User: What is the target, and where does the nanobody sit on it?

The target sequence is: MHELDQRIRAEAVYLGDGIVKLDSFLNHRIDTLLMTQIGVELARLLIAAGASSVSTVLTAETSGIAPALTTAQALGVPMVFARKKRPATLAAECYQSSARSHTKGEIATLYVSTEFLSRDDRVVIVDDFLGTGETAEALLDLVEQSSATLCGIGYVIEKVYEHGRDHMRKIDAPIVSLARIDIDNEQVVLR

The starting nanobody is: QVQLQESGGGLVQAGGSLRLSCAASGSTSNINTMGWYRQAPGKEREFVAGITAFEVASYADSVKGRFTISRDNAKNTVYLQMNSLKPEDTAVYYCAVRLWSRRGGGILEASAVDYWGQGTQVTVSS

Structure prediction before any mutation:
Amino acid sequence: MHELDQRIRAEAVYLGDGIVKLDSFLNHRIDTLLMTQIGVELARLLIAAGASSVSTVLTAETSGIAPALTTAQALGVPMVFARKKRPATLAAECYQSSARSHTKGEIATLYVSTEFLSRDDRVVIVDDFLGTGETAEALLDLVEQSSATLCGIGYVIEKVYEHGRDHMRKIDAPIVSLARIDIDNEQVVLR
Amino acid sequence: QVQLQESGGGLVQAGGSLRLSCAASGSTSNINTMGWYRQAPGKEREFVAGITAFEVASYADSVKGRFTISRDNAKNTVYLQMNSLKPEDTAVYYCAVRLWSRRGGGILEASAVDYWGQGTQVTVSS
């Protein structure tokens, strides 16, 4: 995606230790025109990879919501986001996943109401970054609990140096990304 | 309520081209996905192509690379450009519309279609 690549070249900040900051257009201040284009291109890549019967887009709060929203709009379907805290409105049952953080060894828990994800759903997962793949593992656990069909996984940015694609190689669904970045001489480079 | 008017069907030689049109009228502000299905004699109705309000298109494998779907949102019209036609493409072609208000279903699900056209015959001769 040409405009995304140019914005990464112009505005990405490398903070060391594999940390890349895209806060100027993606993660803190959102360029809404670019984000709309991101959603359209993710939808096109997902369909081209075989995700043509999607019923819903799934992500986790918070930074995944914007690209998931624009992707869902482009696909003409609703989106659902998993919460990091159990909702105070406990009248509805929730699917609950636990993902172990490789960085801190903590269990990260995600919740989705059973009202909004079921075995009749055909799901794509969308997130802003593909790092190690830990968030995806938690979301995949929710998809398994609901018996929904996973049709694909889409990312705005793939950090190739974190090997998340390899960590998810057992997943029987396409994994797509709009931009692939690496670190060379302490600088962000596009692959 | 949405009314669908198809046009552009007919008889064509194998290898030829046709362009189908479907104009939507009535309560059109709630239209999300427009598309085409087809039904050959003795066969089930099958998905051909669909396009969302954001112009994201999807195609059945049998027509990829030969057919192109497009839409004019200002005219509420969807088009199907059919190139390199084969005798196997002979069918009645149905316009289909899905509304934003419909819950569940994807671009390809016939059960998610809210309105069907009357159909237009396409015949491809060898």

Model: The target is xanthine phosphoribosyltransferase, a purine salvage enzyme, from Pseudomonadota. Its site combines helical residues, including V40, A43, R44 and Q73 to L75, with loops at S52 to S55 and G76 to P78. The nanobody's CDR2 lies against the helices, while its N32 (CDR1) and R98 (CDR3) hydrogen bond to the backbone of target G76.

Numbering is sequential along each chain, with no antibody scheme. All structures and effects here are computed, and none is confirmed by experiment.

User: Taking that nanobody as the template, what does V56I+I107L do?

Model: Predicted affinity decreases, so the template stays. In CDR2, V56 rests against target A43, R44 and A74, while I107 in CDR3 grazes target V54 and L75. The mutant cannot be placed reliably, so contacts do not explain the cost of these conservative changes.

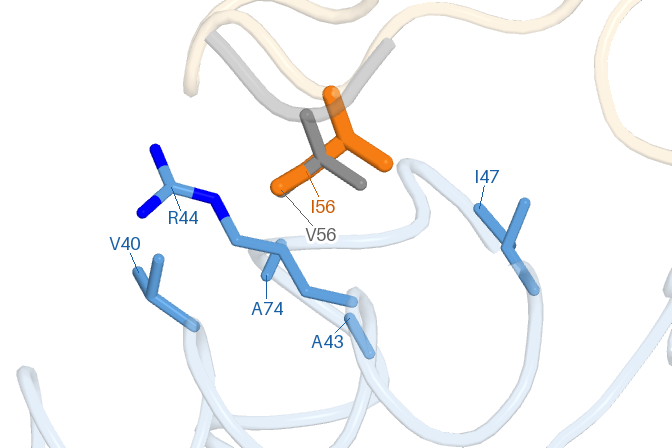
V56I beside target V40, A43, R44, I47 and A74, with the old side chain gray, the new one orange and target residues blue. The close-ups each come from a single predicted structure, whose polar contacts are dashed; the text follows the consensus of the predictions, so the two can differ.

User: What about R98I+L108V, both in CDR3?

Model: The predicted effect is negative, and neither is kept. Isoleucine cannot reproduce the R98 hydrogen bond to target G76. V108 gains contact with target S53, but the nanobody shifts and its N32 also loses its bond to G76. The lost bonds may outweigh the new packing.

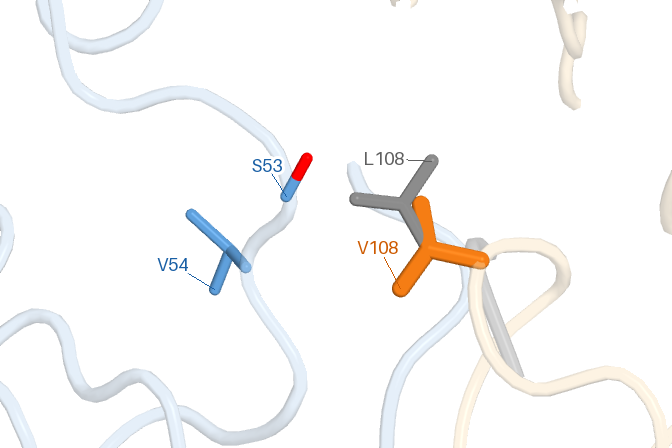
L108V near target S53 and V54, with the old binder laid onto the new pose.

User: And G106L+L108F?

Model: The modelled interface improves, making this the template. In CDR3, G106 only brushes target S53 and V54, whereas leucine reaches target R122, plausibly using the nonpolar stretch of that arginine. F108 adds a light touch on target S52, where L108 has no stable partner. The round does not separate their contributions.

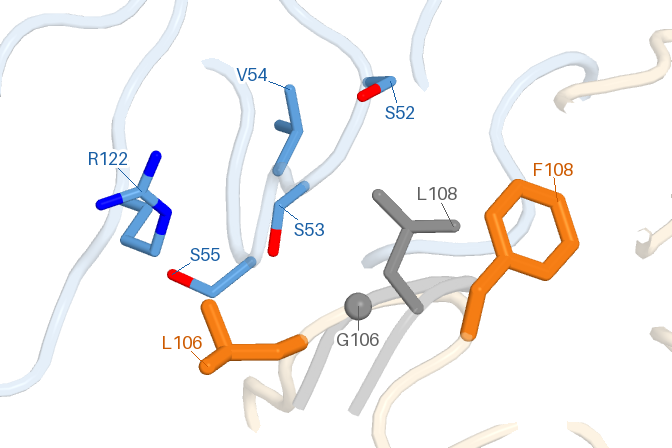
G106L+L108F with target S52 to S55 and R122.

User: How does S58E+G105A compare with that?

Model: Predicted affinity is essentially unchanged, and the template stays. In place of faint contacts, E58 in CDR2 meets target S52 and hydrogen bonds to the S53 backbone, while A105 in CDR3 leans on target S53. The cost of stripping water from glutamate may offset these gains.

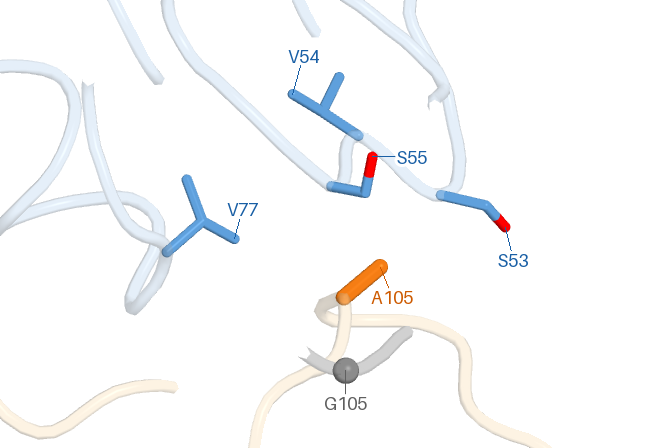
G105A near target S53 to S55 and V77, with the old binder laid onto the new pose.

User: What happens with V56S+L106Y?

Model: Predicted affinity is far lower, and the pair is dropped. The template sets V56 against the target helices and L106 against target R122, but the mutant has no dependable placement. Small, polar serine may suit the valine's niche poorly, though tyrosine could also be responsible.

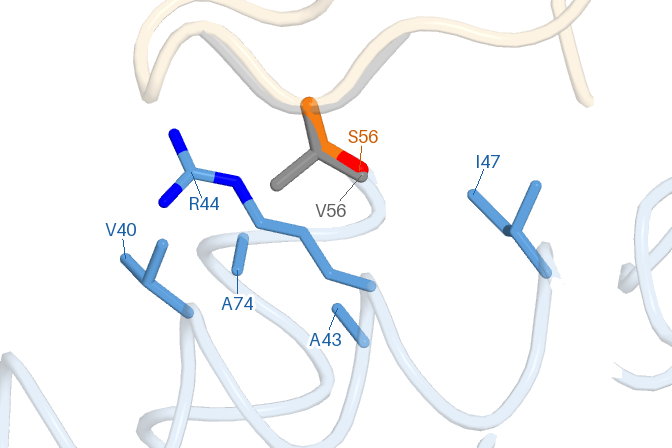
V56S laid onto the earlier pose, beside target V40, A43, R44, I47 and A74.

User: And E55S+L106Y?

Model: This is predicted to destabilize the complex greatly, so it is discarded. The backbone of E55 in CDR2 hydrogen bonds to target R44, which the serine only skims. Y106 trades target R122 for S52 and S53. Tyrosine is shared with the previous round, which casts suspicion on it without isolating it.

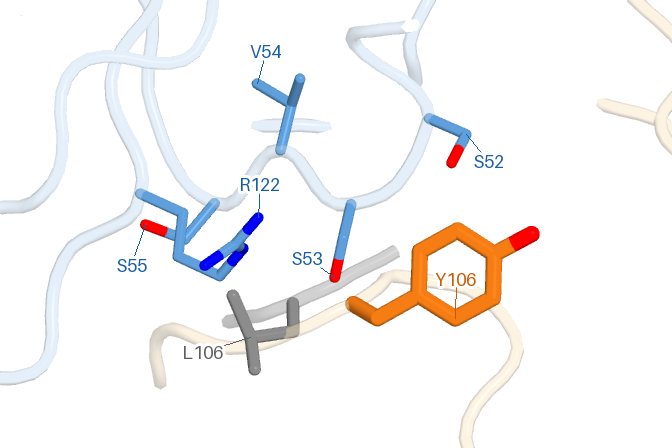
L106Y with target S52 to S55 and R122.

User: What does R98Y+G104L do?

Model: The modelled interface deteriorates, leaving the template in place. The R98 bond to target G76 disappears, as does the light contact of G104 with target S55 and P78. Neither new CDR3 side chain finds a lasting partner to compensate.

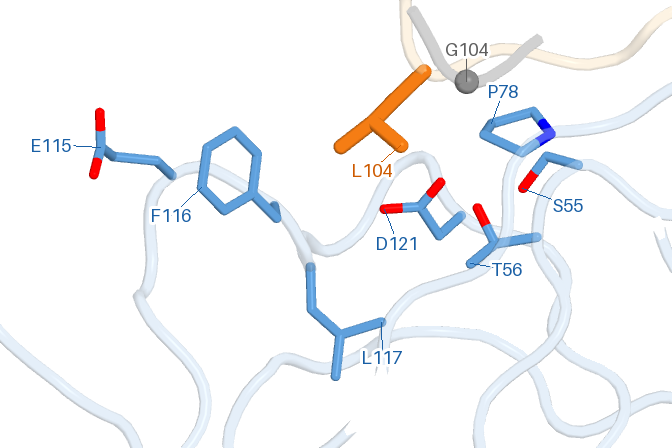
G104L with nearby target residues including S55, P78 and F116.

User: How about G105E+L106E?

Model: Predicted affinity decreases, and neither carries forward. E106 keeps the contact with target R122, adds a salt bridge to it and reaches target S53. E105 stays peripheral, like the glycine. The contacts alone do not explain the loss, though neighboring negative charges may repel each other or be costly to desolvate.

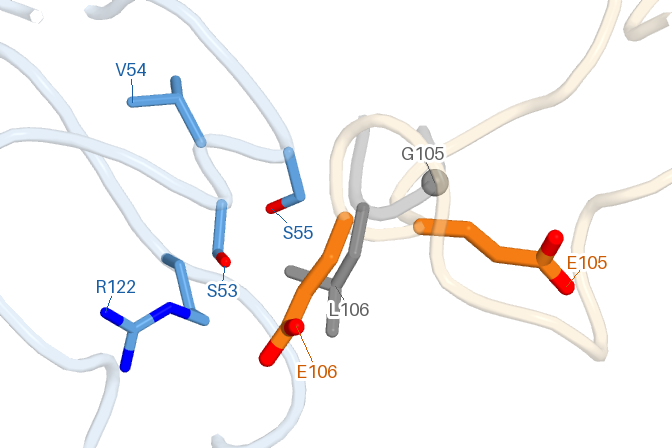
G105E+L106E beside target S53 to S55 and R122.

User: What is the effect of S58L+I107T?

Model: It is predicted to stabilize the complex, and both mutations join the template. I107 lies against target S53, L75 and V77; threonine keeps the S53 contact and hydrogen bonds to it. L58, like the serine, only grazes target I47 and S52.

Nearby, binder L106 gains a backbone-to-backbone bond with target S53 and F108 settles against target S52, although R98 loses its bond to target G76. A better fit along this serine-rich loop is a plausible explanation.

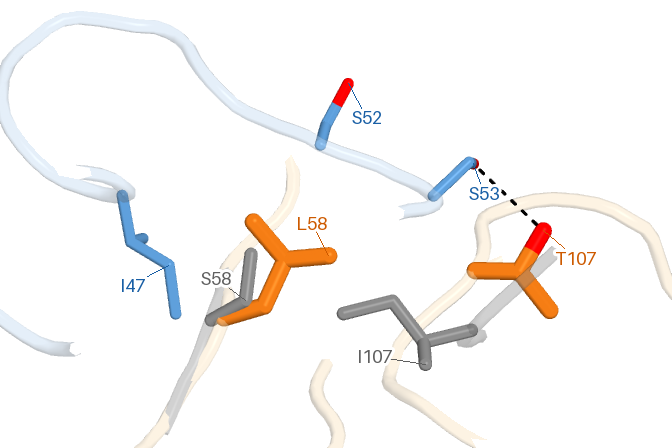
S58L+I107T near target I47, S52 and S53, with the old binder laid onto the new pose.

User: From there, what does V56I+L106Q do?

Model: The predicted effect is strongly negative, so the template holds. I56 keeps the valine's partners and adds target V40 and I47, while Q106 exchanges the backbone bond to target S53 for packing against S53 and R122. Other bonds form, but those from E55 to target R44 and from T107 to target S53 vanish. The extra bulk at 56 may displace its neighbors.

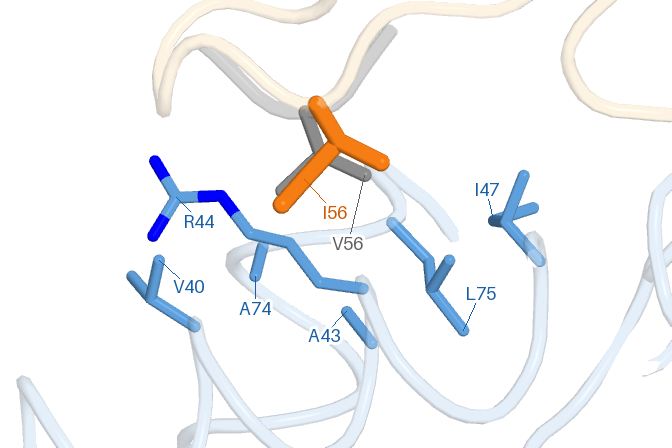
V56I among target V40, A43, R44, I47, A74 and L75.

User: And F54S+A57Y, in CDR2?

Model: Predicted affinity is lower, and the pair is set aside. The F54 ring spans target V40, Q73 and A74, whereas serine reaches only A74. Y57 touches target I47 as lightly as alanine does. Despite some CDR3 gains, binder N32 loses its hydrogen bond and T52 its packing, suggesting that the ring helps seat this region.

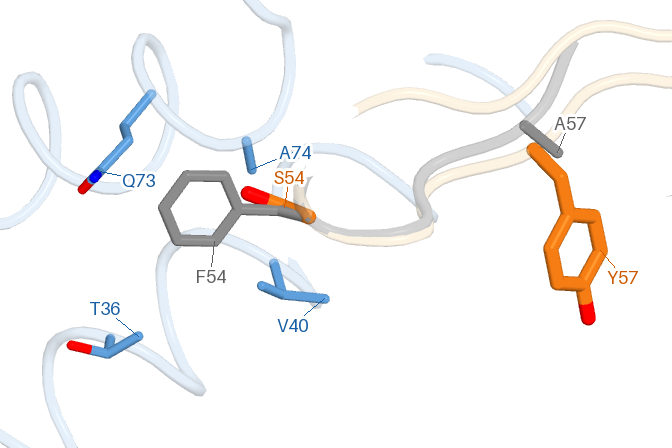
F54S+A57Y with target T36, V40, Q73 and A74.

User: What about W100Y+G105L?

Model: This is predicted to destabilize the complex and is not adopted. W100 in CDR3 rests on target G76, a contact tyrosine does not sustain. In this template G105 shares a backbone hydrogen bond with target G76, while leucine merely brushes target V54 and S55. The bonds from L106 and T107 to target S53 also go. Glycine may allow a loop shape that leucine disfavors.

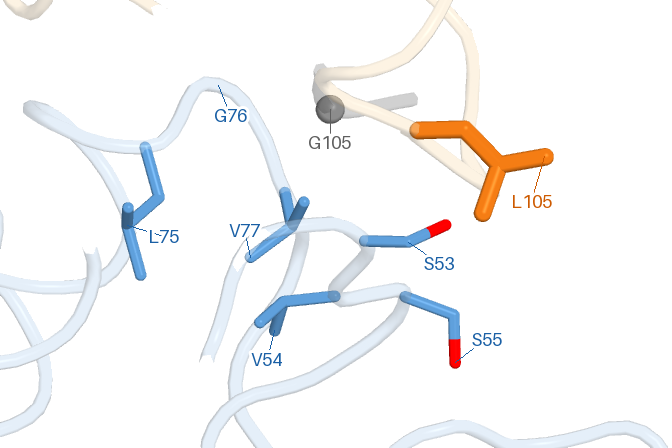
G105L beside target S53 to S55 and L75 to V77.

User: How does E55T+V56I fare?

Model: The modelled interface deteriorates sharply, so both are rejected. Binder T55 loses the backbone bond to target R44, and I56 retains target A74 but not A43 or R44. Binder T52 and F108 lose packing too. Each round containing V56I fares worse, which suggests a tight space, although another mutation always accompanies it.

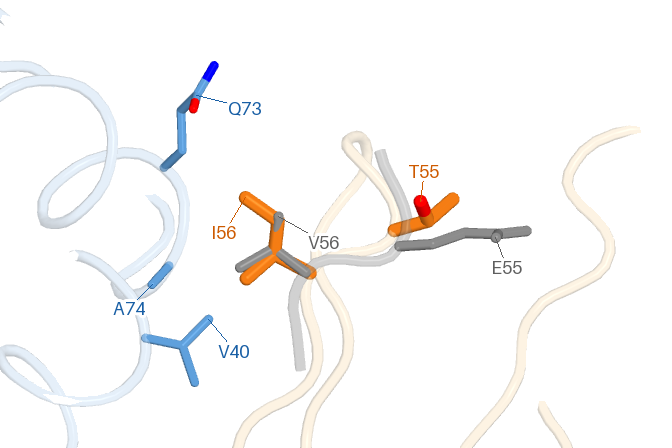
E55T+V56I near target V40, Q73 and A74, with the old binder laid onto the new pose.

User: And G104R+L106F?

Model: Predicted affinity decreases steeply, and the template is retained. F106 keeps the backbone bond to target S53, adds one to target V54 and lies against target I47 and L75. However, R104 loses the glycine's light contacts with the target loops, and packing is lost between T52 and target A74 and between F108 and target S52. The local gain may come at the expense of the wider fit.

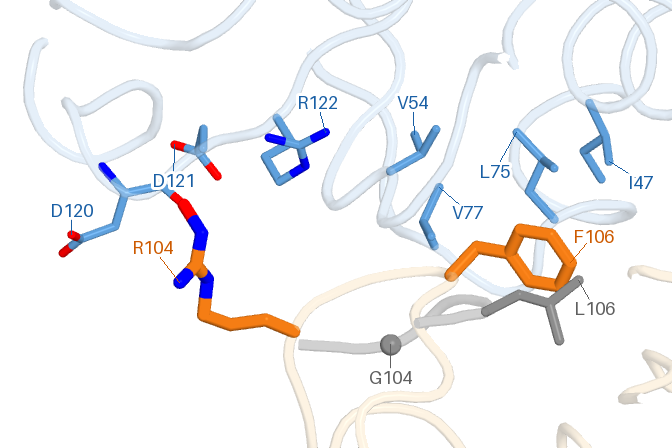
G104R+L106F with target residues including I47, V54, L75 and R122.

User: What does G105H+L106Y give?

Model: A negative predicted effect, so neither stays. The backbone bonds from G105 to target G76 and from L106 to target S53 both disappear. Histidine makes only glancing contact, while tyrosine lies against target S55 and R122 and bonds to the D120 backbone. Binder T107 switches from target S53 to V54. The rearranged contacts seem a poor substitute.

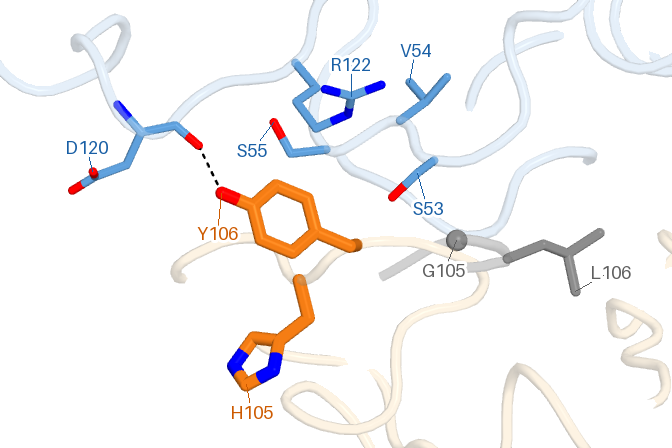
G105H+L106Y near target S53 to S55, D120 and R122, with the old binder laid onto the new pose.

User: What about E55S+L106V?

Model: Predicted affinity is lower, and the template stands. Serine preserves the bond to target R44 this time, which is possible because it uses the binder's backbone. V106 meets target S53 and R122 but lacks the backbone bond to S53. The nanobody shifts, T107 again moves to target V54, and F108 loses its packing against target S52, so the cost may lie in CDR3.

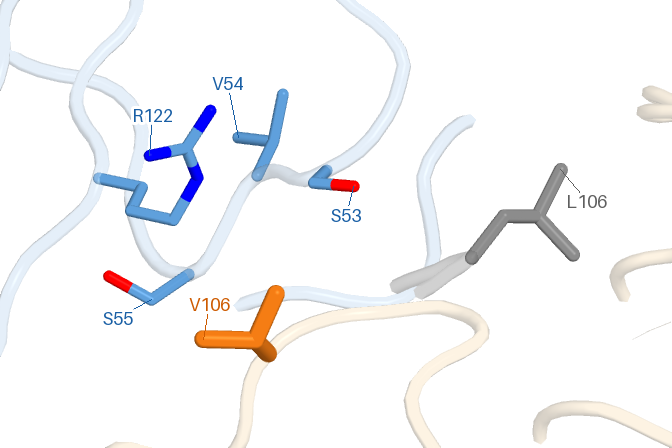
L106V near target S53 to S55 and R122, with the old binder laid onto the new pose.

User: And A53R+R102Y?

Model: Predicted affinity increases, and this becomes the template. R102 in CDR3 has no stable partner, whereas tyrosine lies against target P78, which binder W100 now reaches too. Aromatic rings often pack well against proline, making this the likelier source of the gain. Binder position 53 in CDR2 makes no lasting contact either way, though an indirect contribution remains possible.

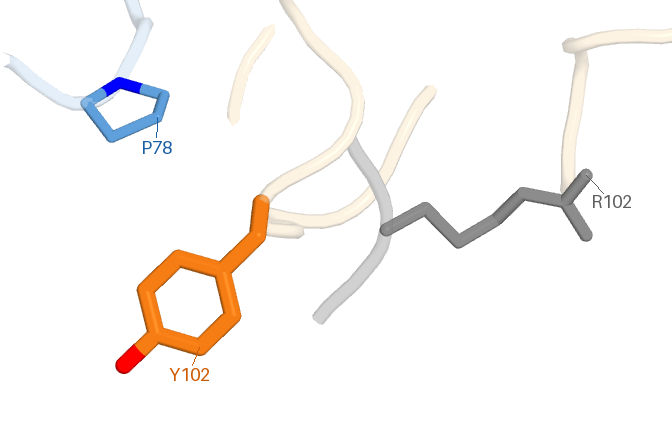
R102Y beside target P78, with the old binder laid onto the new pose.

User: What does W100M+T107S do?

Model: The modelled interface deteriorates badly, and neither is kept. W100 covers target G76, V77 and P78, and methionine holds none of them. S107 bonds to the backbone of target V54 in place of the threonine's bond to S53. The nanobody shifts, and its N32, Y102 and F108 lose packing. Both the broad indole ring and the threonine methyl may help organize CDR3.

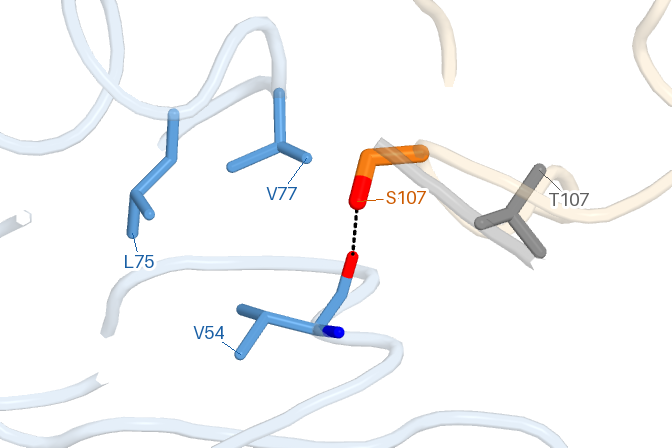
T107S near target V54, L75 and V77, with the old binder laid onto the new pose.

User: Which design is best overall?

Model: The one carrying A53R+S58L+R102Y+G106L+I107T+L108F. Its predicted affinity is far higher than that of the starting nanobody, and its interface is modelled with confidence.

Its sequence is: QVQLQESGGGLVQAGGSLRLSCAASGSTSNINTMGWYRQAPGKEREFVAGITRFEVALYADSVKGRFTISRDNAKNTVYLQMNSLKPEDTAVYYCAVRLWSYRGGLTFEASAVDYWGQGTQVTVSS

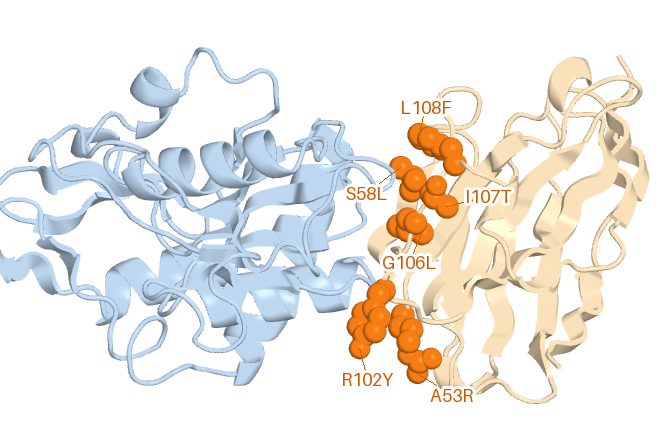
The final complex, with the target pale blue, the binder pale orange and side chains that differ from the start as orange spheres.

User: So what does this target want from a binder?

Model: On the helices, the predictions favor a closely fitted CDR2: aromatic F54 across target V40, Q73 and A74, and compact, nonpolar V56 against target A43, R44 and A74. Hydrogen bonds surround that packing, from the small polar side chains of N32 and T52 to the target backbone at G76 and A74, and from the E55 backbone to target R44.

Along the loops, they favor aromatic W100 and Y102 around target P78, T107 bonding to target S53, and F108 against target S52, with glycines at binder positions 104 and 105 and leucine at 106.

They disfavor replacing V56, shrinking F54 or W100, and putting long or bulky side chains at 104 and 105. A new salt bridge or extra packing is no guarantee of improvement, especially when existing contacts are displaced. Because the mutations come in pairs, these preferences for individual positions remain inferences.